# Changing an antibody Fv against acetolactate synthase

The target was acetolactate synthase from Gammaproteobacteria.

Target sequence: MTNNKHNETPVAHLSLICTSNSILLERLLQIVRYRGFQVLNMSSNDLDNGDTEVNFLVKGQAKLTTLKKSLETLIDVQQCYLTDDKAKLATLLEMGFSSMNNPFIGNSAQQQAVG

Starting Fv, with its heavy chain (HC) and light chain (LC) each numbered sequentially: VH: QVQLQQSGAELVKPGASVKLSCKASGYTFTYQDIYWVKQRPGQGLEWIGEIDPDEGDTNFNEKFKSKATLTVDKSSSTAYMQLSSLTSEDSAVYYCTRDYYTDYWGQGTLVTVSA VL: DIQMTQSPASLSVSVGETVTITCRASENVYRKLAWYQQKQGKSPQLLVYAARTLADGVPSRFSGSGSGTQYSLKINSLQSEDFGSYYCQHRYIGTRTFGGGTKLEIK

The two are predicted to dock like this:
Amino acid sequence: MTNNKHNETPVAHLSLICTSNSILLERLLQIVRYRGFQVLNMSSNDLDNGDTEVNFLVKGQAKLTTLKKSLETLIDVQQCYLTDDKAKLATLLEMGFSSMNNPFIGNSAQQQAVG
Amino acid sequence: QVQLQQSGAELVKPGASVKLSCKASGYTFTYQDIYWVKQRPGQGLEWIGEIDPDEGDTNFNEKFKSKATLTVDKSSSTAYMQLSSLTSEDSAVYYCTRDYYTDYWGQGTLVTVSA
Amino acid sequence: DIQMTQSPASLSVSVGETVTITCRASENVYRKLAWYQQKQGKSPQLLVYAARTLADGVPSRFSGSGSGTQYSLKINSLQSEDFGSYYCQHRYIGTRTFGGGTKLEIK
């Protein structure tokens, strides 16, 4: 059942650097939903320079590059990287974004569970 | 281990055309745009244009719109740039790079246009 | 198209000094701005993206700042390996224009 091609919906990680504002996450989630993706996991971490790092783990049958480019067109999105490392994806599926960001690498708010 | 391997130096006559290649490895070729940069000897960097390797869509610096043609071959993970109607002003090093972090650049291809 | 004006065009400084290079955009680029280093005979390398975020492996003596139309790259305590050329580039919309460059030379 789980190995049927109809049930093998691609999973991807998008990593974003964004301008911080109070409605940022709402805008990002609107685009993800509009493009037909389900959010499996999400994190949002403030950076020392005042920007926000946002990570999405998403699932959907729509085209990932369309989602990436839709996010990139937002004024508040500085960079959007579509991760292409399958070993990293497997780790993220098991452990979430806490595996990416050691919670104590010089940042007291480095781990934010969202999603 | 991301690499962008560019084709070798070209010596060509005025009025001819040349086709430069940029072979990508170490990542999912369709996930990032490829863009091309010109640098004449002793001069700065000029953005030529970019191509979406997934859709084939292009966007150009107006200065190069009639000079350069960008294509990709998905099966070989290779991007191409054809420069037409060459003049001495086209003598330069040409770089390819991908559109994420842009810390992965090709080594450059020297094109020399000489009678 | 958005024009990028970079200054100074060249700068002669000693190891250990602090350097600031500036880049002015003809219109707001919303911090979608990168800084590159290019050593003679080499491909450019990314230093800063999103105006303020250091690329992986870039020493902390480099920092980017700015918003709107005014951006800066600062190099604290200059090292001998920092000499070369520096370029800003916007990545907002339309084209992806580079600044004219700054050649950083040893005094």

Every structure and every effect on binding described here came from computation, not from an experiment.

## Step 1: LC p.Tyr30Leu

As far as predicted binding went, LC p.Tyr30Leu was detrimental. In CDR-L1, the tyrosine had rested against target Ile75 and made a backbone hydrogen bond to target Gln78. Leucine kept neither and only grazed Gln78. LC Lys32 also lost its packing against Ile75, although LC Ala50 reached target Ile17. Hydrophobicity alone was apparently no substitute for the ring, and the starting Fv remained the working design.

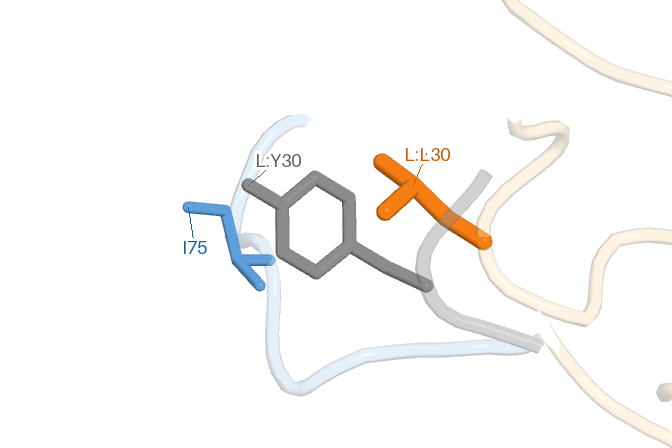
LC p.Tyr30Leu beside target Ile75, with the old side chain in gray, the new one in orange and the target in blue. In every panel, a dashed line is a polar contact in that particular model; a bond that most other predictions lack is treated as absent in the text.

## Step 2: HC p.Tyr27Gly + p.Tyr101Gly

The thing to know about HC p.Tyr27Gly + p.Tyr101Gly is that it left the modelled interaction about where it was. HC Tyr27 in CDR-H1 had only brushed target Asp84, and HC Tyr101 in CDR-H3 had only brushed target Gln79. The glycines were similarly peripheral, so neither ring seemed to be contributing much in this pose. The pair was not kept.

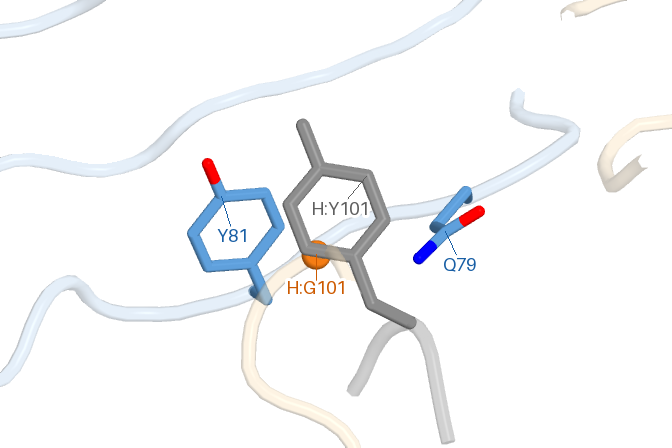
HC p.Tyr101Gly near target Gln79 and Tyr81, with the old binder laid onto the new pose.

## Step 3: HC p.Tyr100Arg + LC p.Tyr49Gly

With HC p.Tyr100Arg + LC p.Tyr49Gly, the binder was predicted to hold the target about as firmly. HC position 100, in CDR-H3, traded packing against target Tyr81 for a salt bridge to target Glu72. LC position 49, in the framework, gave up most of its contact with target Gln79. The new charge pair may have offset the lost packing, but the pose also shifted, which blurred the comparison. Both tyrosines stayed.

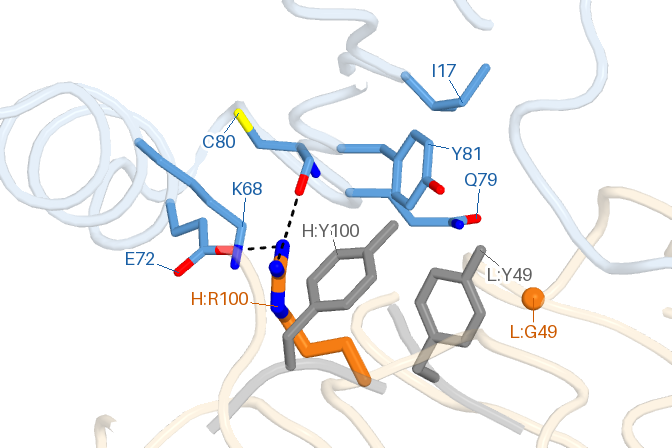
HC p.Tyr100Arg + LC p.Tyr49Gly, with target residues including Glu72, Gln79 and Tyr81.

## Step 4: HC p.Tyr31Phe + LC p.Tyr30Asp

Under HC p.Tyr31Phe + LC p.Tyr30Asp, computed affinity fell sharply. In CDR-H1, phenylalanine preserved the contacts with target Leu82 and Asp84 but lost Thr83. The LC aspartate scarcely reached target Ile75 or Gln78. A short, charged side chain is a poor partner for isoleucine, which made it the likelier cause, though this step could not separate the changes. Both were discarded.

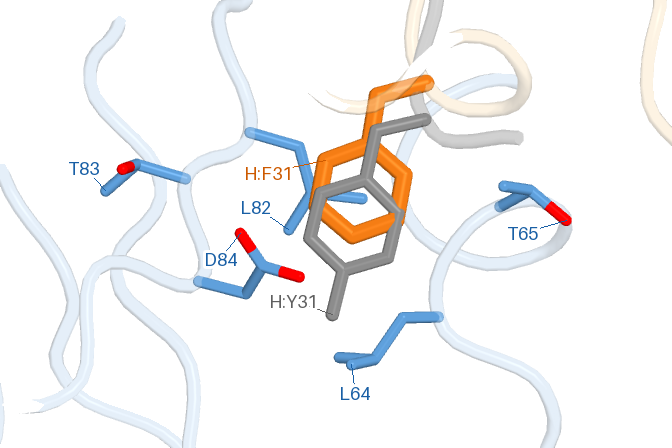
HC p.Tyr31Phe, with target residues including Leu82, Thr83 and Asp84.

## Step 5: HC p.Asp52Leu

The HC p.Asp52Leu variant roughly kept the predicted affinity of the working design. This CDR-H2 aspartate had lain against target Lys69 and formed a salt bridge with it, whereas leucine made only glancing contact with target Lys69 and Thr65. The bridge may have been dispensable because HC Asp33 paired with the same lysine. The change was not adopted.

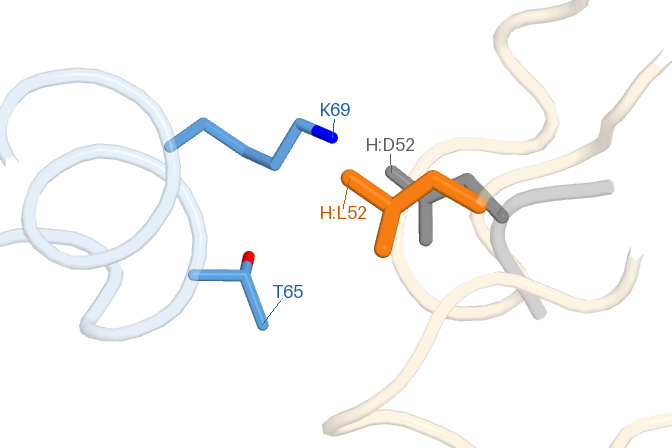
HC p.Asp52Leu near target Thr65 and Lys69.

## Step 6: LC p.Tyr30Gln

What LC p.Tyr30Gln produced was weaker predicted binding. Glutamine still leaned on target Ile75, but the backbone hydrogen bond to target Gln78 disappeared, as did the packing of LC Lys32 against Ile75. New hydrogen bonds from HC Tyr101 to target Tyr81 and from LC Arg91 to target Gln79 did not make up the difference. The tyrosine, which was retained, may have helped seat the whole loop.

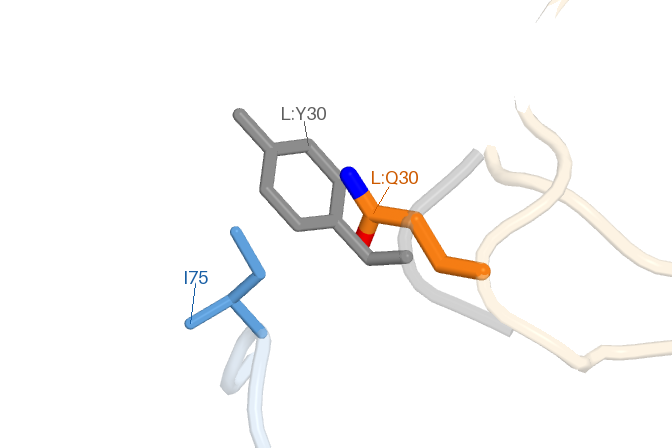
LC p.Tyr30Gln beside target Ile75.

## Step 7: LC p.Arg31Lys + p.Ile93Ser

For modelled binding, LC p.Arg31Lys + p.Ile93Ser was beneficial. In CDR-L1, lysine preserved the arginine's salt bridge to target Asp51 and exchanged a hydrogen bond to target Thr19 for packing against Gln78. LC position 93, in CDR-L3, had no lasting target contact before or after.

Elsewhere, HC Gln32 gained a hydrogen bond to target Lys68 and LC Ala50 met target Ile17, while HC Tyr31 lost target Thr83 and HC Asp54 lost its hydrogen bond to target Thr65. The slimmer lysine may have fitted better, but neither change was tested alone. Both entered the working design.

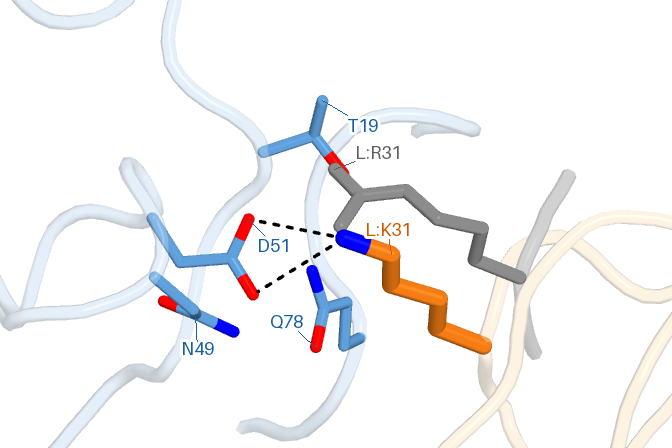
LC p.Arg31Lys among target Thr19, Asn49, Asp51 and Gln78.

## Step 8: HC p.Asp99Glu + p.Asp103Glu

HC p.Asp99Glu + p.Asp103Glu strengthened the predicted interaction. The contacts of these CDR-H3 residues did not explain why: position 99 lost a salt bridge it had formed with target Lys68 and stayed near the like charge of target Glu72, while position 103 had no steady contact either way.

The gains were among other residues. HC Tyr100 settled against target Thr83, HC Tyr101 hydrogen-bonded to target Lys88, and LC Tyr49 reached target Tyr81, although HC Gln32 let go of Lys68. The longer acids may have adjusted how the loop sat. Both were carried forward.

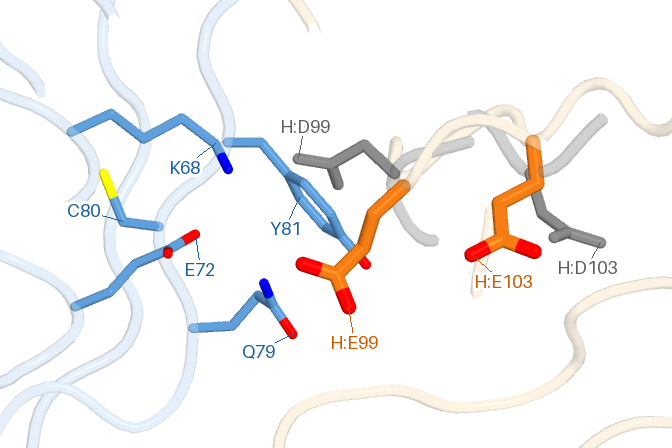
HC p.Asp99Glu + p.Asp103Glu, with target residues including Lys68, Glu72 and Tyr81.

## Step 9: HC p.Tyr100Ser

With HC p.Tyr100Ser, the binder held the target more firmly in the model. By then the tyrosine lay against target Leu82 and Thr83 and hydrogen-bonded to the latter, whereas serine merely skimmed target Tyr81. Next door, HC Tyr101 gave up its hydrogen bond to target Lys88 and took over the packing against Thr83. A small residue plausibly left that ring more room. Serine joined the working design.

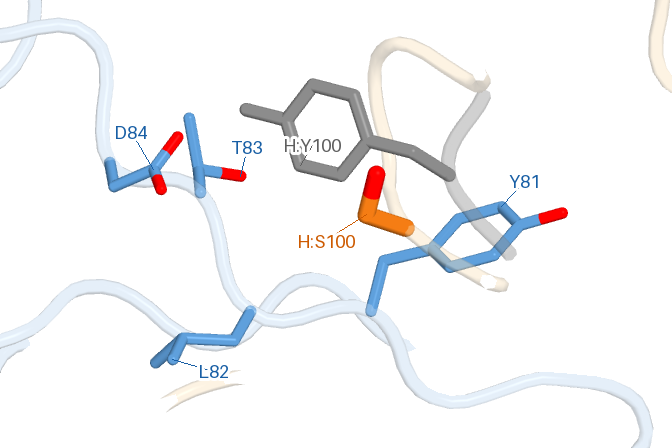
HC p.Tyr100Ser beside target Tyr81, Leu82, Thr83 and Asp84.

## Step 10: HC p.Asp33Tyr + LC p.Arg52Met

Under HC p.Asp33Tyr + LC p.Arg52Met, predicted affinity hardly moved. In CDR-H1, tyrosine replaced a salt bridge to target Lys69 with packing against target Thr65 and Lys69, and HC Asp52 lost its bridge too. In CDR-L2, methionine stayed against target Asn49 but lacked the arginine's hydrogen bond to it and salt bridge to target Asp48. New charge pairs, HC Glu99 with target Lys68 and LC Arg96 with target Glu72, may have compensated. Neither change was kept.

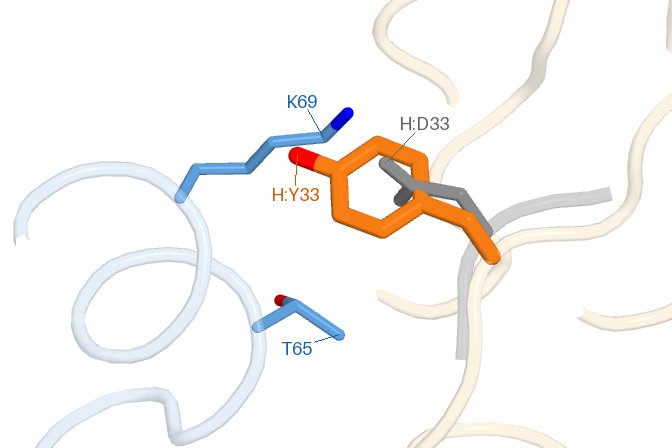
HC p.Asp33Tyr near target Thr65 and Lys69.

## Step 11: HC p.Gln32Glu + LC p.Arg91Tyr

The HC p.Gln32Glu + LC p.Arg91Tyr variant lost a great deal of predicted affinity. In CDR-H1, glutamate formed a salt bridge with target Lys68 but dropped the hydrogen bond to the backbone of target Leu82; unlike an amide, a carboxylate cannot donate one. In CDR-L3, tyrosine replaced hydrogen bonds to target Gln79 and Tyr81 with packing against Gln79 and a bond to the Gln78 backbone.

Salt bridges from HC Arg98 to target Asp84 and from LC Arg52 to target Asp48 also vanished. Either change could have been responsible, and both were rejected.

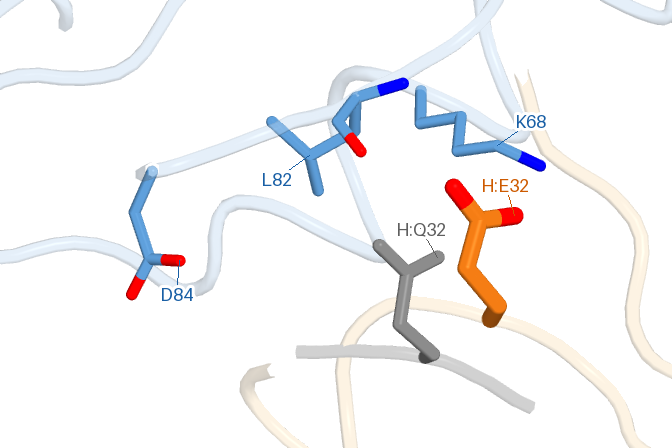
HC p.Gln32Glu with target Lys68, Leu82 and Asp84.

## Step 12: HC p.Asp52Thr + LC p.Tyr92Arg

HC p.Asp52Thr + LC p.Tyr92Arg produced essentially unaltered binding in the prediction. Threonine rested against target Thr65 in place of the aspartate's hydrogen bond to it and salt bridge to target Lys69. HC Glu50 paired with the lysine instead, suggesting that nearby acids could cover for one another. In CDR-L3, arginine lost the tyrosine's contact with target Ile75. The working design stayed as it was.

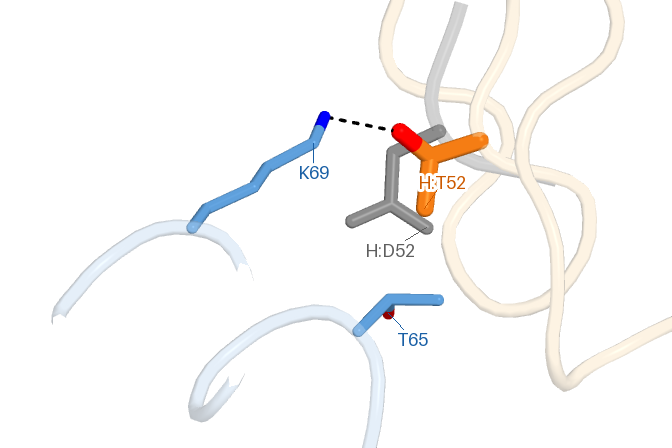
HC p.Asp52Thr near target Thr65 and Lys69.

## Step 13: HC p.Ser100Leu + LC p.Tyr30Asn

In terms of computed binding, HC p.Ser100Leu + LC p.Tyr30Asn was strongly detrimental. Leucine pressed against target Tyr81, but HC Tyr101 lost target Thr83, reversing the gain seen with serine. Asparagine maintained contact with target Ile75 and added a hydrogen bond to its backbone, yet LC Lys32 again came away from that residue. Each change may have gained a contact at a neighbor's expense. Neither was kept.

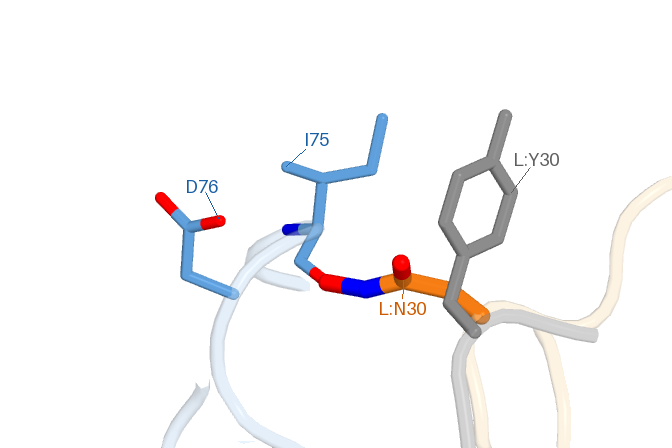
LC p.Tyr30Asn beside target Ile75 and Asp76.

## Step 14: LC p.Tyr49Leu

LC p.Tyr49Leu greatly weakened the predicted interaction. Like the tyrosine, leucine sat against target Gln79 and Tyr81, and it also reached target Ile17. Nearby, LC Arg52 switched its salt bridge from target Asp48 to Asp51. These contacts did not explain so large a loss. Glycine had been tolerated in step 3, albeit with a second change and a shifted pose, so leucine's branched shape may have been the problem. Tyrosine stayed.

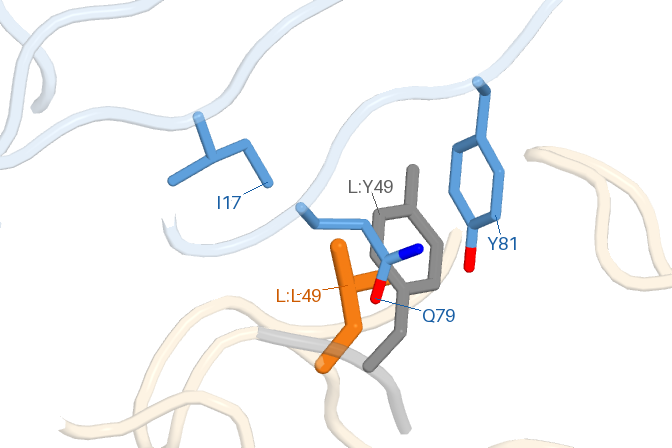
LC p.Tyr49Leu among target Ile17, Gln79 and Tyr81.

## Step 15: HC p.Asp33Ser

With HC p.Asp33Ser, the binder was expected to hold the target about as firmly as before. Serine hardly reached target Lys69, and both it and HC Asp52 were left without a salt bridge there. HC Glu50 again stepped in, consistent with a lysine that had no fixed partner. The change was not carried forward.

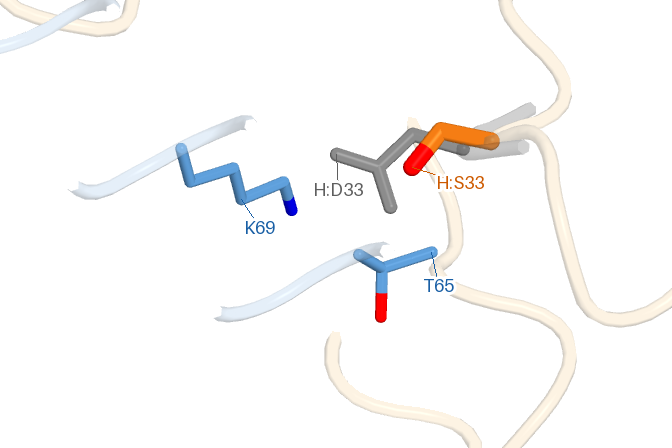
HC p.Asp33Ser near target Thr65 and Lys69.

## Step 16: HC p.Tyr101Arg + LC p.Tyr30Asn

Under HC p.Tyr101Arg + LC p.Tyr30Asn, modelled affinity moved downward. Arginine stayed against target Tyr81 and lost Thr83, while adding a hydrogen bond to target Ser15 and a salt bridge to Glu53. The bridges from HC Arg98 to target Asp84 and LC Arg52 to target Asp48 broke. Asparagine behaved as in step 13, again with LC Lys32 leaving target Ile75, so the arginine's own effect was uncertain. The pair was dropped.

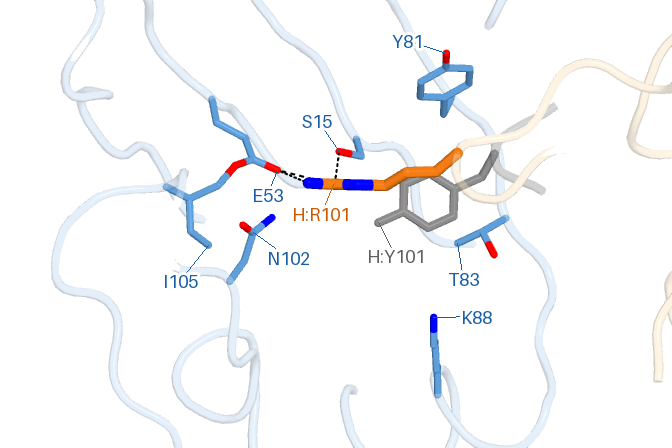
HC p.Tyr101Arg, with target residues including Ser15, Glu53, Tyr81 and Thr83.

## Step 17: HC p.Asp33Glu

The HC p.Asp33Glu variant had about the same predicted affinity as the working design. The longer acid lay along target Lys69 and formed salt bridges with it and target Lys68. Meanwhile, HC Glu50 replaced HC Asp52 at Lys69, and HC Gln32 lost its hydrogen bond to the target Leu82 backbone. Gains and losses apparently cancelled, and aspartate remained.

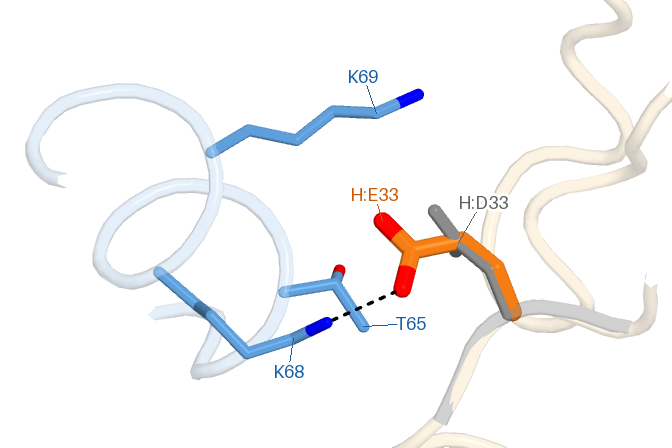
HC p.Asp33Glu with target Thr65, Lys68 and Lys69.

## Step 18: HC p.Tyr31Phe

HC p.Tyr31Phe left computed binding essentially unchanged. The ring now sat against target Leu64, with or without its hydroxyl, and HC Tyr101 regained a hydrogen bond to target Lys88. This pointed to LC p.Tyr30Asp as the main problem in step 4, although the ring's surroundings had changed since then. The change was not adopted.

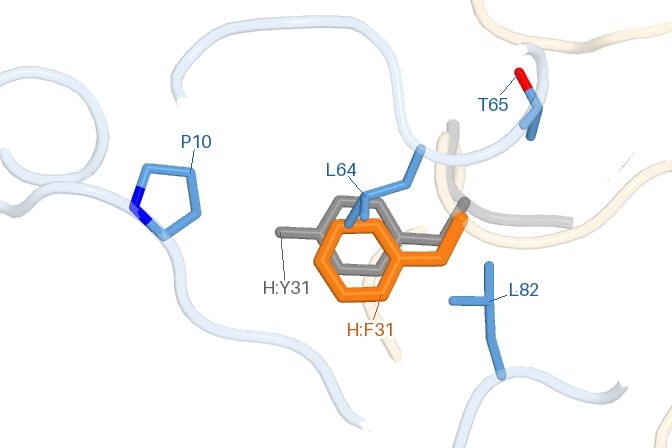
HC p.Tyr31Phe with target Pro10, Leu64, Thr65 and Leu82.

## The resulting design

The best design was the one reached in step 9, carrying HC p.Asp99Glu + p.Tyr100Ser + p.Asp103Glu and LC p.Arg31Lys + p.Ile93Ser. It was predicted to bind far better than the starting Fv, with a confidently modelled interface.

Final sequences: VH: QVQLQQSGAELVKPGASVKLSCKASGYTFTYQDIYWVKQRPGQGLEWIGEIDPDEGDTNFNEKFKSKATLTVDKSSSTAYMQLSSLTSEDSAVYYCTRESYTEYWGQGTLVTVSA VL: DIQMTQSPASLSVSVGETVTITCRASENVYKKLAWYQQKQGKSPQLLVYAARTLADGVPSRFSGSGSGTQYSLKINSLQSEDFGSYYCQHRYSGTRTFGGGTKLEIK

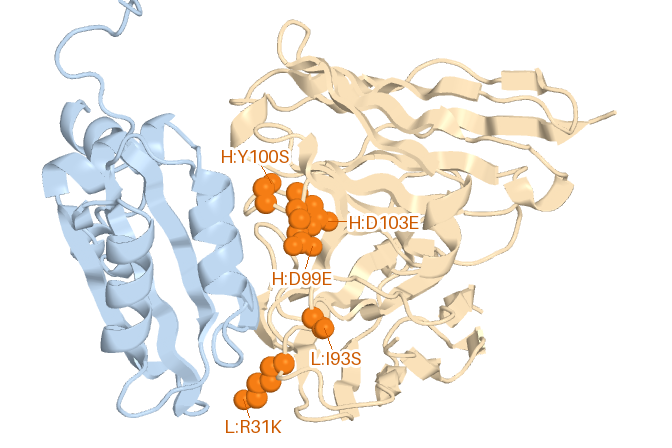
The final complex, with the target in pale blue, the binder in pale orange and side chains that differ from the start as orange spheres.

## What this target wanted from a binder

The predictions favored tyrosine at LC 30, against target Ile75. Every variant with leucine, glutamine, aspartate or asparagine there fared worse. Beside it, LC Lys32 lay against Ile75 and hydrogen-bonded to the backbone of target Glu72, Leu74 and Val77, though it was never varied itself. LC Lys31 supplied a positive charge for target Asp51.

Along the target stretch from Gln79 to Asp84, the models favored tyrosine over leucine at LC 49, and a small serine at HC 100 beside HC Tyr101. Hydrogen-bond donors at HC Gln32 and LC Arg91 looked worth preserving, although they were only changed together. So did the salt bridge from HC Arg98 to target Asp84, which was lost only in variants with weaker predicted binding.

Acids faced the target's lysines, with HC Asp54 and Glu55 at Lys63, but HC 33 and 52 near Lys69 accepted several kinds of side chain. HC 31 took either tyrosine or phenylalanine, and glutamates at HC 99 and 103 were favored as a pair. Overall, the predictions argued against replacing LC Tyr30, putting leucine at LC 49, restoring bulk at HC 100, or adding salt bridges at the cost of established contacts.